# Design review of a minibinder for a YqgE/AlgH family protein

The target was a YqgE/AlgH family protein from Propionibacteriaceae.

Target sequence: MRSGSPPAAGQVLIATEPGKGGYFDRSVVLLLDHNDSGSLGVCLHKVAEVEMVEPLAHFTQHLSPPVTLFEGGPVSQQAAVSLAKVANPWEEPPGWRRIFDDVGILDLETPIELVAGAFSHLRIFVGLAGWDAGQLENELIRGSWFRAPARVEEIFGTPEDLWRRSLRRIGGASGRWSTWTETPELN

Starting binder sequence: RVRLADVFRVLDRLARGEEPDGAVHIRRVDDRLRPVPTEDVYLVEVVREDGTDPVLSILFLRPRPPS

Predicted complex (target, then binder):
């Protein structure tokens, strides 16, 4: 049950209170790690404003569409993390480490041309989302986030309207937010 | 042995041009394998407490000063 289990890598956090502003308004965040020292994640919903930079340029033809960098969070926007899904779940290609199911971190030093055939999906995030010790737990207690197991299409698919689409797939109380709009004529 | 808060602190120090303090496993990536480097590149590895394979690998890019 989502409210009773601890946060864990492979879950998405889906923001609950739209229209409040701030970096995480209407956000969907994938947790990459969680422990007693805090949590680390990447936002799935934002295309990055930065251009593809030289150390990453050779990944361009292997990125899942849209072919661009994503903005993973407000912290350390000079830091890049790559997520990749293996095509065959029993494979562990060099430079790749599993986070959950068939999704993991690809070391960006990996010669992508040598291993690209092992991956069905690839996305690079610049910037990270982070929580100090206890911070995410407090936010969950306050009802700031819904939680669910991540879906491949949330991680590697189109970012357009991701927040609303994620709310609709998890249903229940979250479903009433999926019809929210800043433009009332669209009700 | 690795705290998530230490990861962010180390990344913040790198962004300010400071040397890493060794709180996480960090190494500078060798420029000699890149054709025209415009950034200093660091690999920041978040490892489990038992020192096994990294849980997270983060590439940190620091633009080089204009010459």

Every structure and outcome here reflects how a prediction model saw the interface, and none was measured in a laboratory.

## The binder's strands and connecting loops

The first mutant combined E39Y, in the binder's second strand, with P54V, in a loop. Neither old residue had assignable contacts, because the starting binder could not be placed reliably on the target. The pair was predicted to be very helpful, and this mutant became the working design. Y39 lay against target P55, while V54 touched target R97 and hydrogen-bonded to it through the binder backbone. An aromatic ring probably suited the proline surface better than a carboxylate did, although either substitution could have driven the gain.

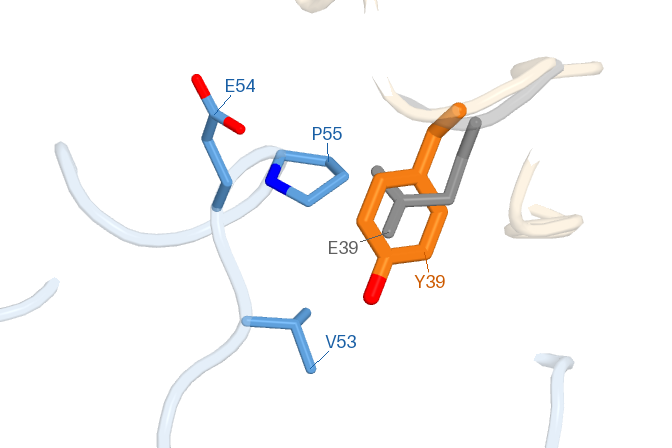
Binder E39Y beside target V53, E54 and P55, with the old side chain gray, the new one orange and target residues blue. Dashes in these pictures mark polar contacts in a single prediction; the discussion ignores those that don't recur across predictions.

V54Q altered that loop residue beside target R97, and I58Y replaced a third-strand isoleucine resting on target A79 and V81. Together they were predicted to be very harmful and were dropped. The binder had no dependable placement, so no new contacts could be read. Tyrosine may have been too bulky for this small nonpolar patch.

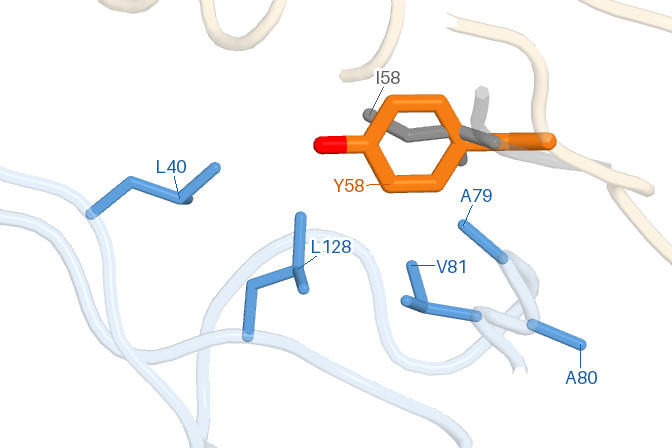
Binder I58Y with target L40, A79, A80, V81 and L128.

The next mutant paired V36Y, at a loop residue touching target E54 and P55, with I58A, over target A79 and V81. It was predicted to be harmful and was set aside. Y36 kept only target P55, while binder P37 and T38 met target E54. A58 merely grazed its patch, and binder L56 lost target I105, suggesting that alanine left the space underfilled.

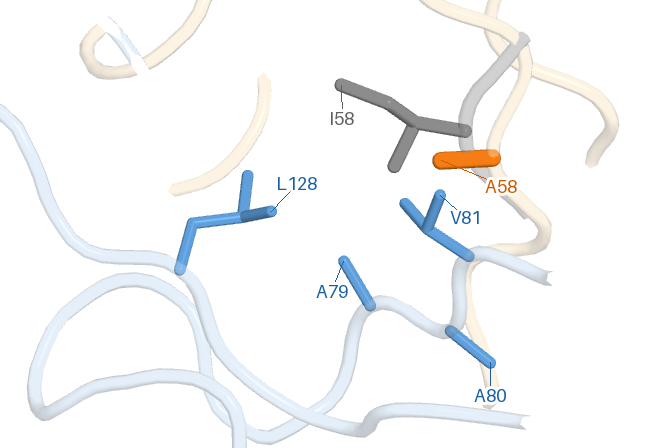
Binder I58A with target A79, A80, V81 and L128.

D30V changed a first-strand aspartate that brushed target E109, and P37V changed a loop proline with no lasting target contact. This combination was predicted to be helpful, and both substitutions joined E39Y and P54V in the working design. V30 only skimmed target E54, and V37 found no steady partner. Elsewhere, binder I26, V41 and E49 gained contact with target E109, P55 and N35, respectively, while binder V29, V36 and L56 lost target E109, E54 and L40. Removing a negative charge near target glutamates may have helped, but the new side chains' own contacts did not explain the gain.

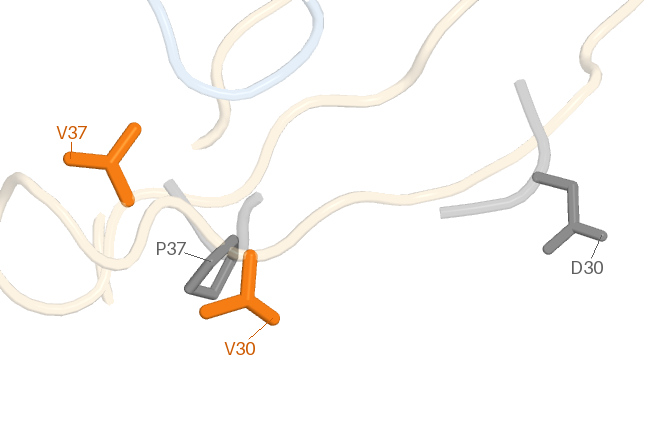
Binder D30V and P37V, with the earlier binder overlaid on the mutant's pose and no target residue near enough to draw.

## The third strand and its surroundings

I26N replaced a first-strand residue lying against target E109, and L56F replaced a third-strand leucine touching target L32 and I105. The prediction rated the pair very harmful, and neither was kept. N26 made no consistent contact, and F56 touched target L40 and I105 but left L32. Binder V41 and S57 also lost target P55 and D107. The larger ring may have displaced the strand, though the loss at position 26 could have mattered as much.

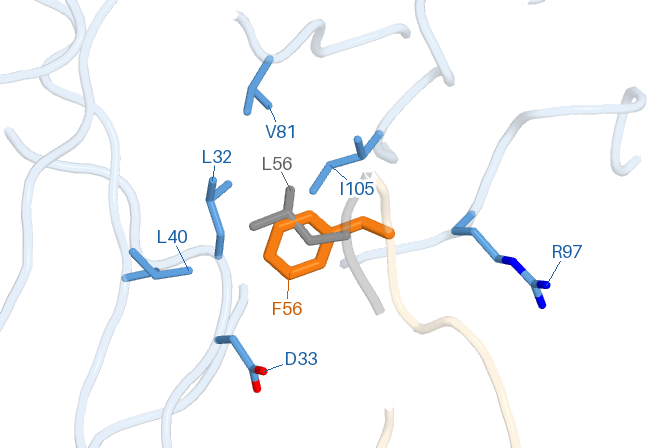
Binder L56F among target L32, D33, L40, V81, R97 and I105.

L59Y and F60G altered neighbors in the third strand. L59 had paired its backbone with target A80 and touched target L108 and E109, while F60 had covered target Q78 and A79. Predicted to be very harmful, the mutant was discarded. It had no reliable binding mode. Glycine removed a broad side chain and favors strands poorly, so it plausibly loosened the backbone pairing, while tyrosine may have crowded the leucine's site.

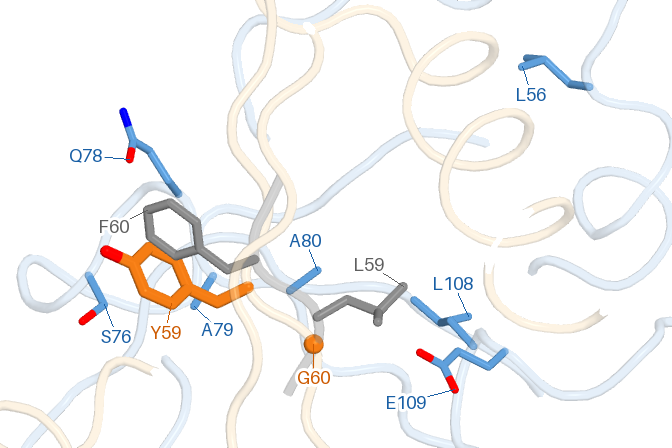
Binder L59Y and F60G with target L56, Q78, A79, A80, L108 and E109.

Y39Q removed the ring touching target V53 and P55, and V54P restored the original proline where the binder backbone bonded to target R97. These substitutions were predicted to be very harmful, so Y39 and V54 stayed. Placement became uncertain, as it had been at the start. This supported the value of the first pair of substitutions without separating their roles.

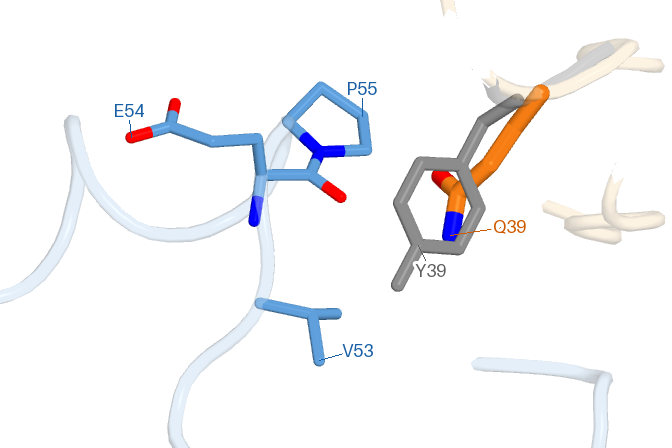
Binder Y39Q beside target V53, E54 and P55.

F60H changed the ring over target Q78 and A79, and L61H changed a leucine that touched target P55 and L56 and paired its backbone with target Q78. The predicted effect was very harmful, leaving the working design unchanged. No trustworthy interface emerged. Histidines are more polar than the residues they replaced and may have been costly to bury here.

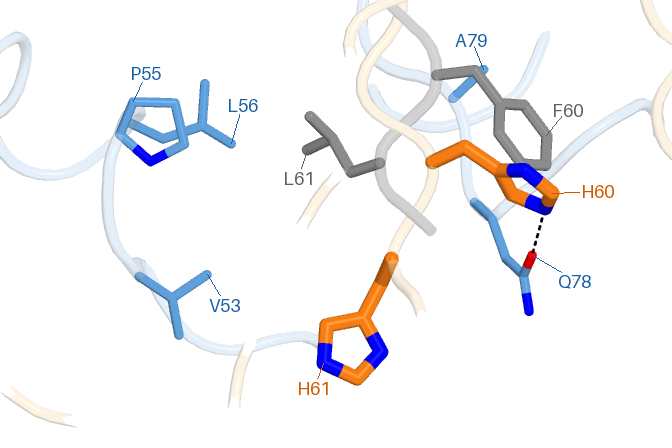
Binder L61H and F60H with target V53, P55, L56, Q78 and A79.

D31A removed a loop carboxylate lying against the similarly charged target E54, while I58K put lysine over target A79 and V81. This mutant was predicted to be very harmful and was not retained. Its position on the target was unresolved. Any relief from repulsion was probably outweighed by placing a charge on a nonpolar patch. With the tyrosine and alanine mutants, this suggested that binder position 58 needed a medium-sized hydrophobic residue.

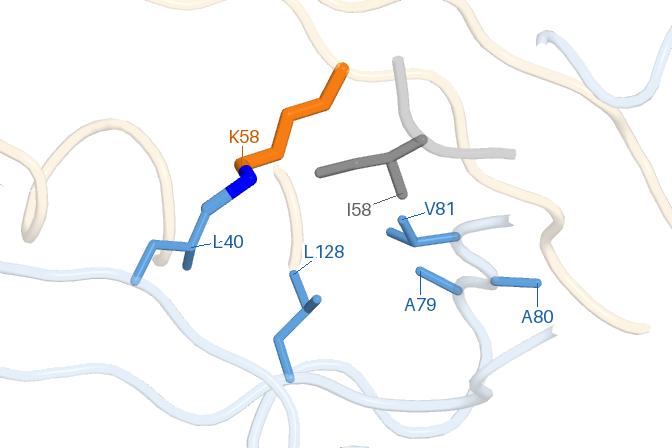
Binder I58K facing target L40, A79, A80, V81 and L128.

D31F replaced the same aspartate beside target E54, together with F60N over target Q78 and A79. Again the pair was predicted to be very harmful and was dropped. The model could not settle on a binding arrangement. Like glycine and histidine, asparagine may have supplied too little hydrophobic surface at position 60, although D31F could also have contributed.

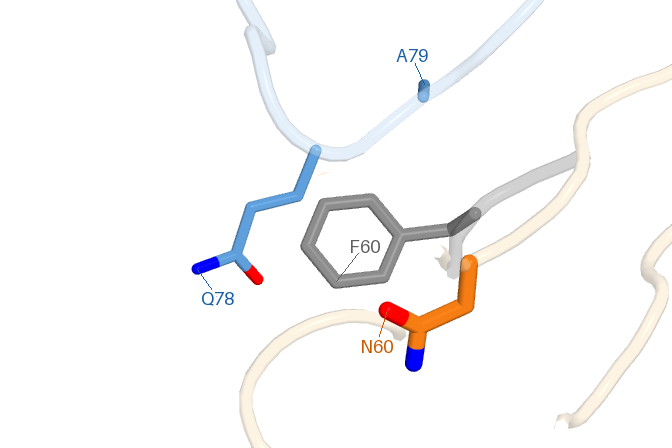
Binder F60N beside target Q78 and A79.

## The helix and the neighboring sheet and loops

V7M lengthened a helix residue touching target L40, and V41H replaced a second-strand valine resting on target P55. The combination was predicted to be very harmful and was rejected. M7 reached target L128 as well as L40, while H41 left P55 and hydrogen-bonded to target E109. Binder L4 and I26 lost target D33 and E109, and binder E49 lost its hydrogen bond to target N35. The new contacts apparently did not offset these losses.

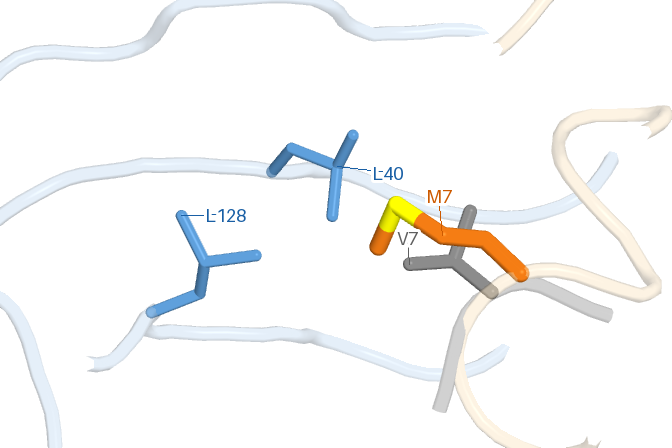
Binder V7M with target L40 and L128.

L4Q changed a helix leucine seated against target D33, G38, S39 and L40, and S57Y enlarged a third-strand serine beside target D107. They were predicted to be very harmful, and neither was carried forward. Q4 hydrogen-bonded to target N35 and the backbone of G38 and L40. Y57 touched target L56, L108 and E109, hydrogen-bonded to E109 and paired with the backbone of target A80, previously the partner of binder L59. The binder had shifted, with its L11 and V41 leaving target A79 and P55. Bulk at position 57 may have disturbed the strand's alignment.

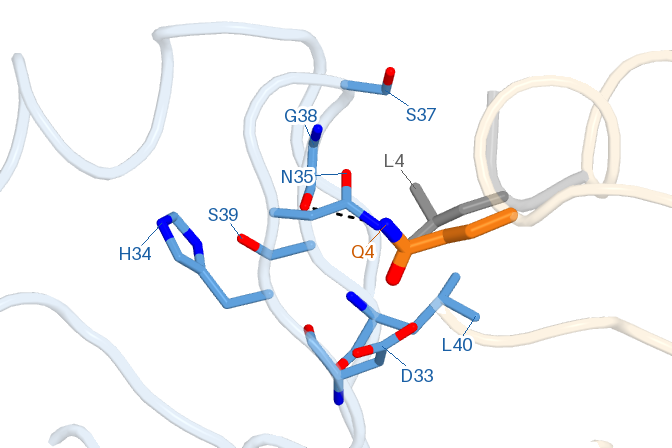
Binder L4Q with target D33, N35, G38, S39 and L40.

R3P and R32D replaced loop arginines, the former without a regular target partner and the latter in a salt bridge with target E54. The pair was predicted to be harmless but essentially neutral, so the working design kept both arginines. Neither new residue engaged the target steadily. Binder V29 gained target P55, and binder E49 lost its hydrogen bond to target N35. The salt bridge seemed dispensable, as surface salt bridges often are.

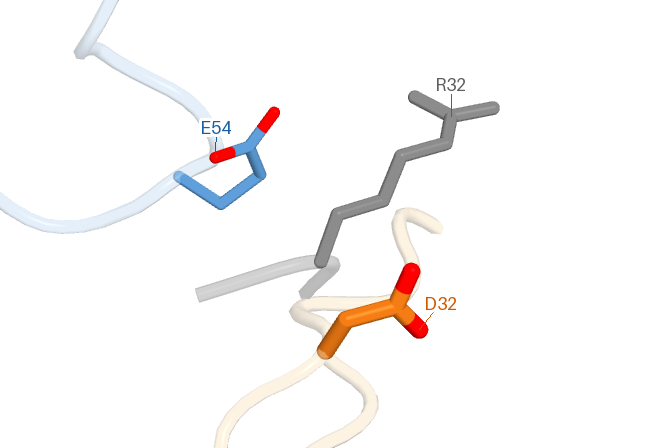
Binder R32D near target E54.

L4Y and L56W put aromatic rings in place of the leucine on target D33, G38, S39 and L40 and the leucine on target L32 and I105. The mutant was predicted to be harmful and was not adopted. Y4 hydrogen-bonded to target D33 and kept L40, but left G38 and S39. W56 added target D33 and L40 to its contacts, while binder V7 lost L40 and binder I26 lost target E109. The larger rings may have crowded the helix.

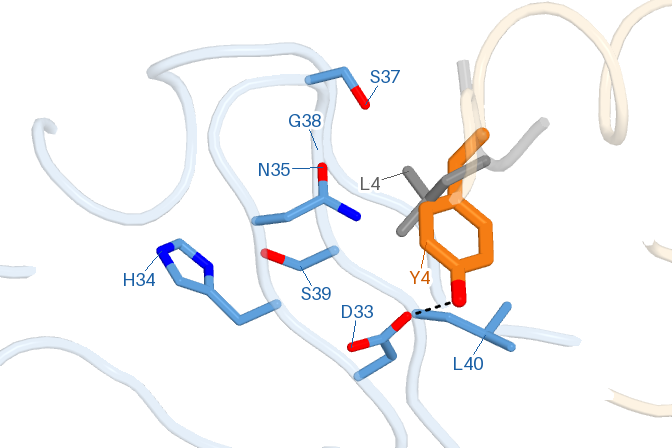
Binder L4Y beside target D33, N35, G38, S39 and L40.

E49I replaced a loop glutamate hydrogen-bonded to target N35, and L59E replaced the leucine that paired with target A80 and touched target L108 and E109. A very harmful effect was predicted, and the working design stood. The binder could no longer be positioned with confidence. A carboxylate at position 59 probably suited neither the nonpolar L108 nor the acidic E109 of the target, though its effect was not isolated.

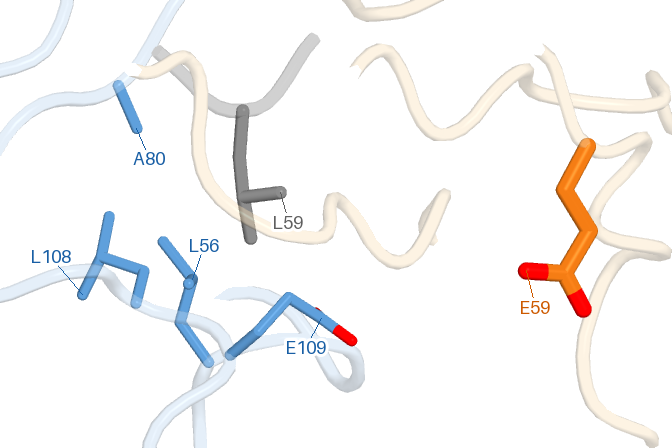
Binder L59E with target L56, A80, L108 and E109, the mutant overlaid on the earlier design's pose.

L4H revisited the helix site on target D33, G38, S39 and L40, alongside S57I next to target D107. This pair was predicted to be very harmful and was discarded. H4 hydrogen-bonded to target D33 and the backbone of G38 and S39, and I57 added target L108. However, binder V54 lost its bond to target R97, binder E49 its bond to target N35, and binder I58 its contact with target V81. As with L4Q and S57Y, new hydrogen bonds apparently could not compensate for a disturbed strand.

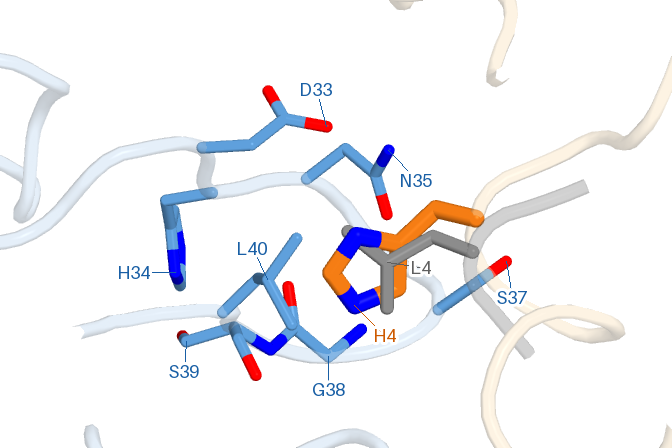
Binder L4H with target D33, N35, S37, G38, S39 and L40.

L56K introduced a charge at the binder site touching target L32 and I105, and F60Y added a hydroxyl to the ring over target Q78 and A79. The substitutions were predicted to be harmful and were left out. Both new residues kept the old contacts, and K56 added a salt bridge to target D33 and a hydrogen bond to the target L32 backbone. Yet binder L4 and V7 lost target L40, and binder V41 lost target P55. Like phenylalanine and tryptophan, lysine at position 56 may have gained contacts at its neighbors' expense.

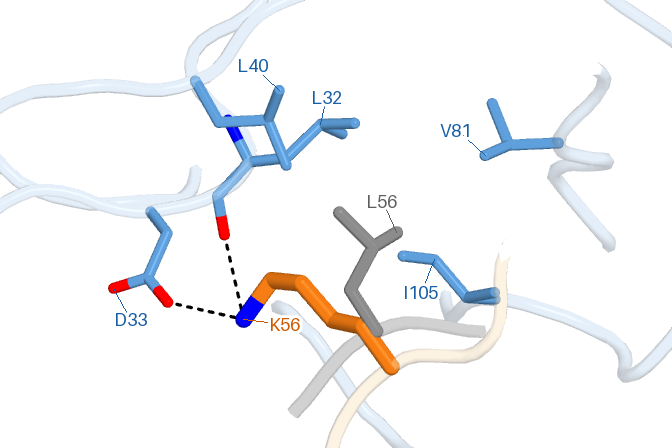
Binder L56K among target L32, D33, L40, V81 and I105.

## The interface as a whole

The best design carried E39Y, P54V, D30V and P37V. It was predicted to be far better than the start, and its interface was modelled with confidence.

Final binder sequence: RVRLADVFRVLDRLARGEEPDGAVHIRRVVDRLRPVVTYDVYLVEVVREDGTDVVLSILFLRPRPPS

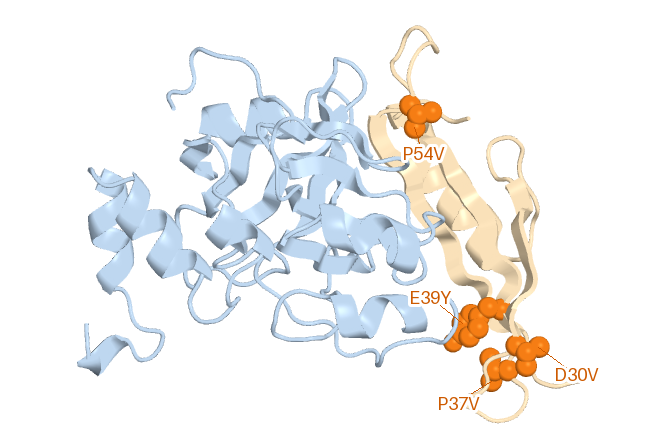
The final complex, with the target pale blue, the binder pale orange and side chains that differ from the start as orange spheres.

Because substitutions always came in pairs, preferences at single positions remained inferences. The predictions favored a binder strand whose L59 and L61 paired with the backbone of target A80 and Q78. Along it, they favored leucine at 56, 59 and 61, a small serine at 57, isoleucine at 58 over target A79 and V81, and phenylalanine at 60.

On one side, the favored binder covered target L40 with hydrophobic helix residues L4, V7 and F8, and set L11 on target S76 and A79, although F8 and L11 were never varied. On the other, it placed aromatic Y39 and compact V41 against target P55. It also kept V54 beside target R97, with I26 and a salt-bridging R27 at target E109.

The predictions disfavored mutants that put charged or polar residues at the strand's hydrophobic sites, shrank positions 58 or 60, or enlarged positions 4, 56, 57 or 58. Overall, they favored intact strand pairing and closely fitted nonpolar side chains over additional hydrogen bonds and salt bridges.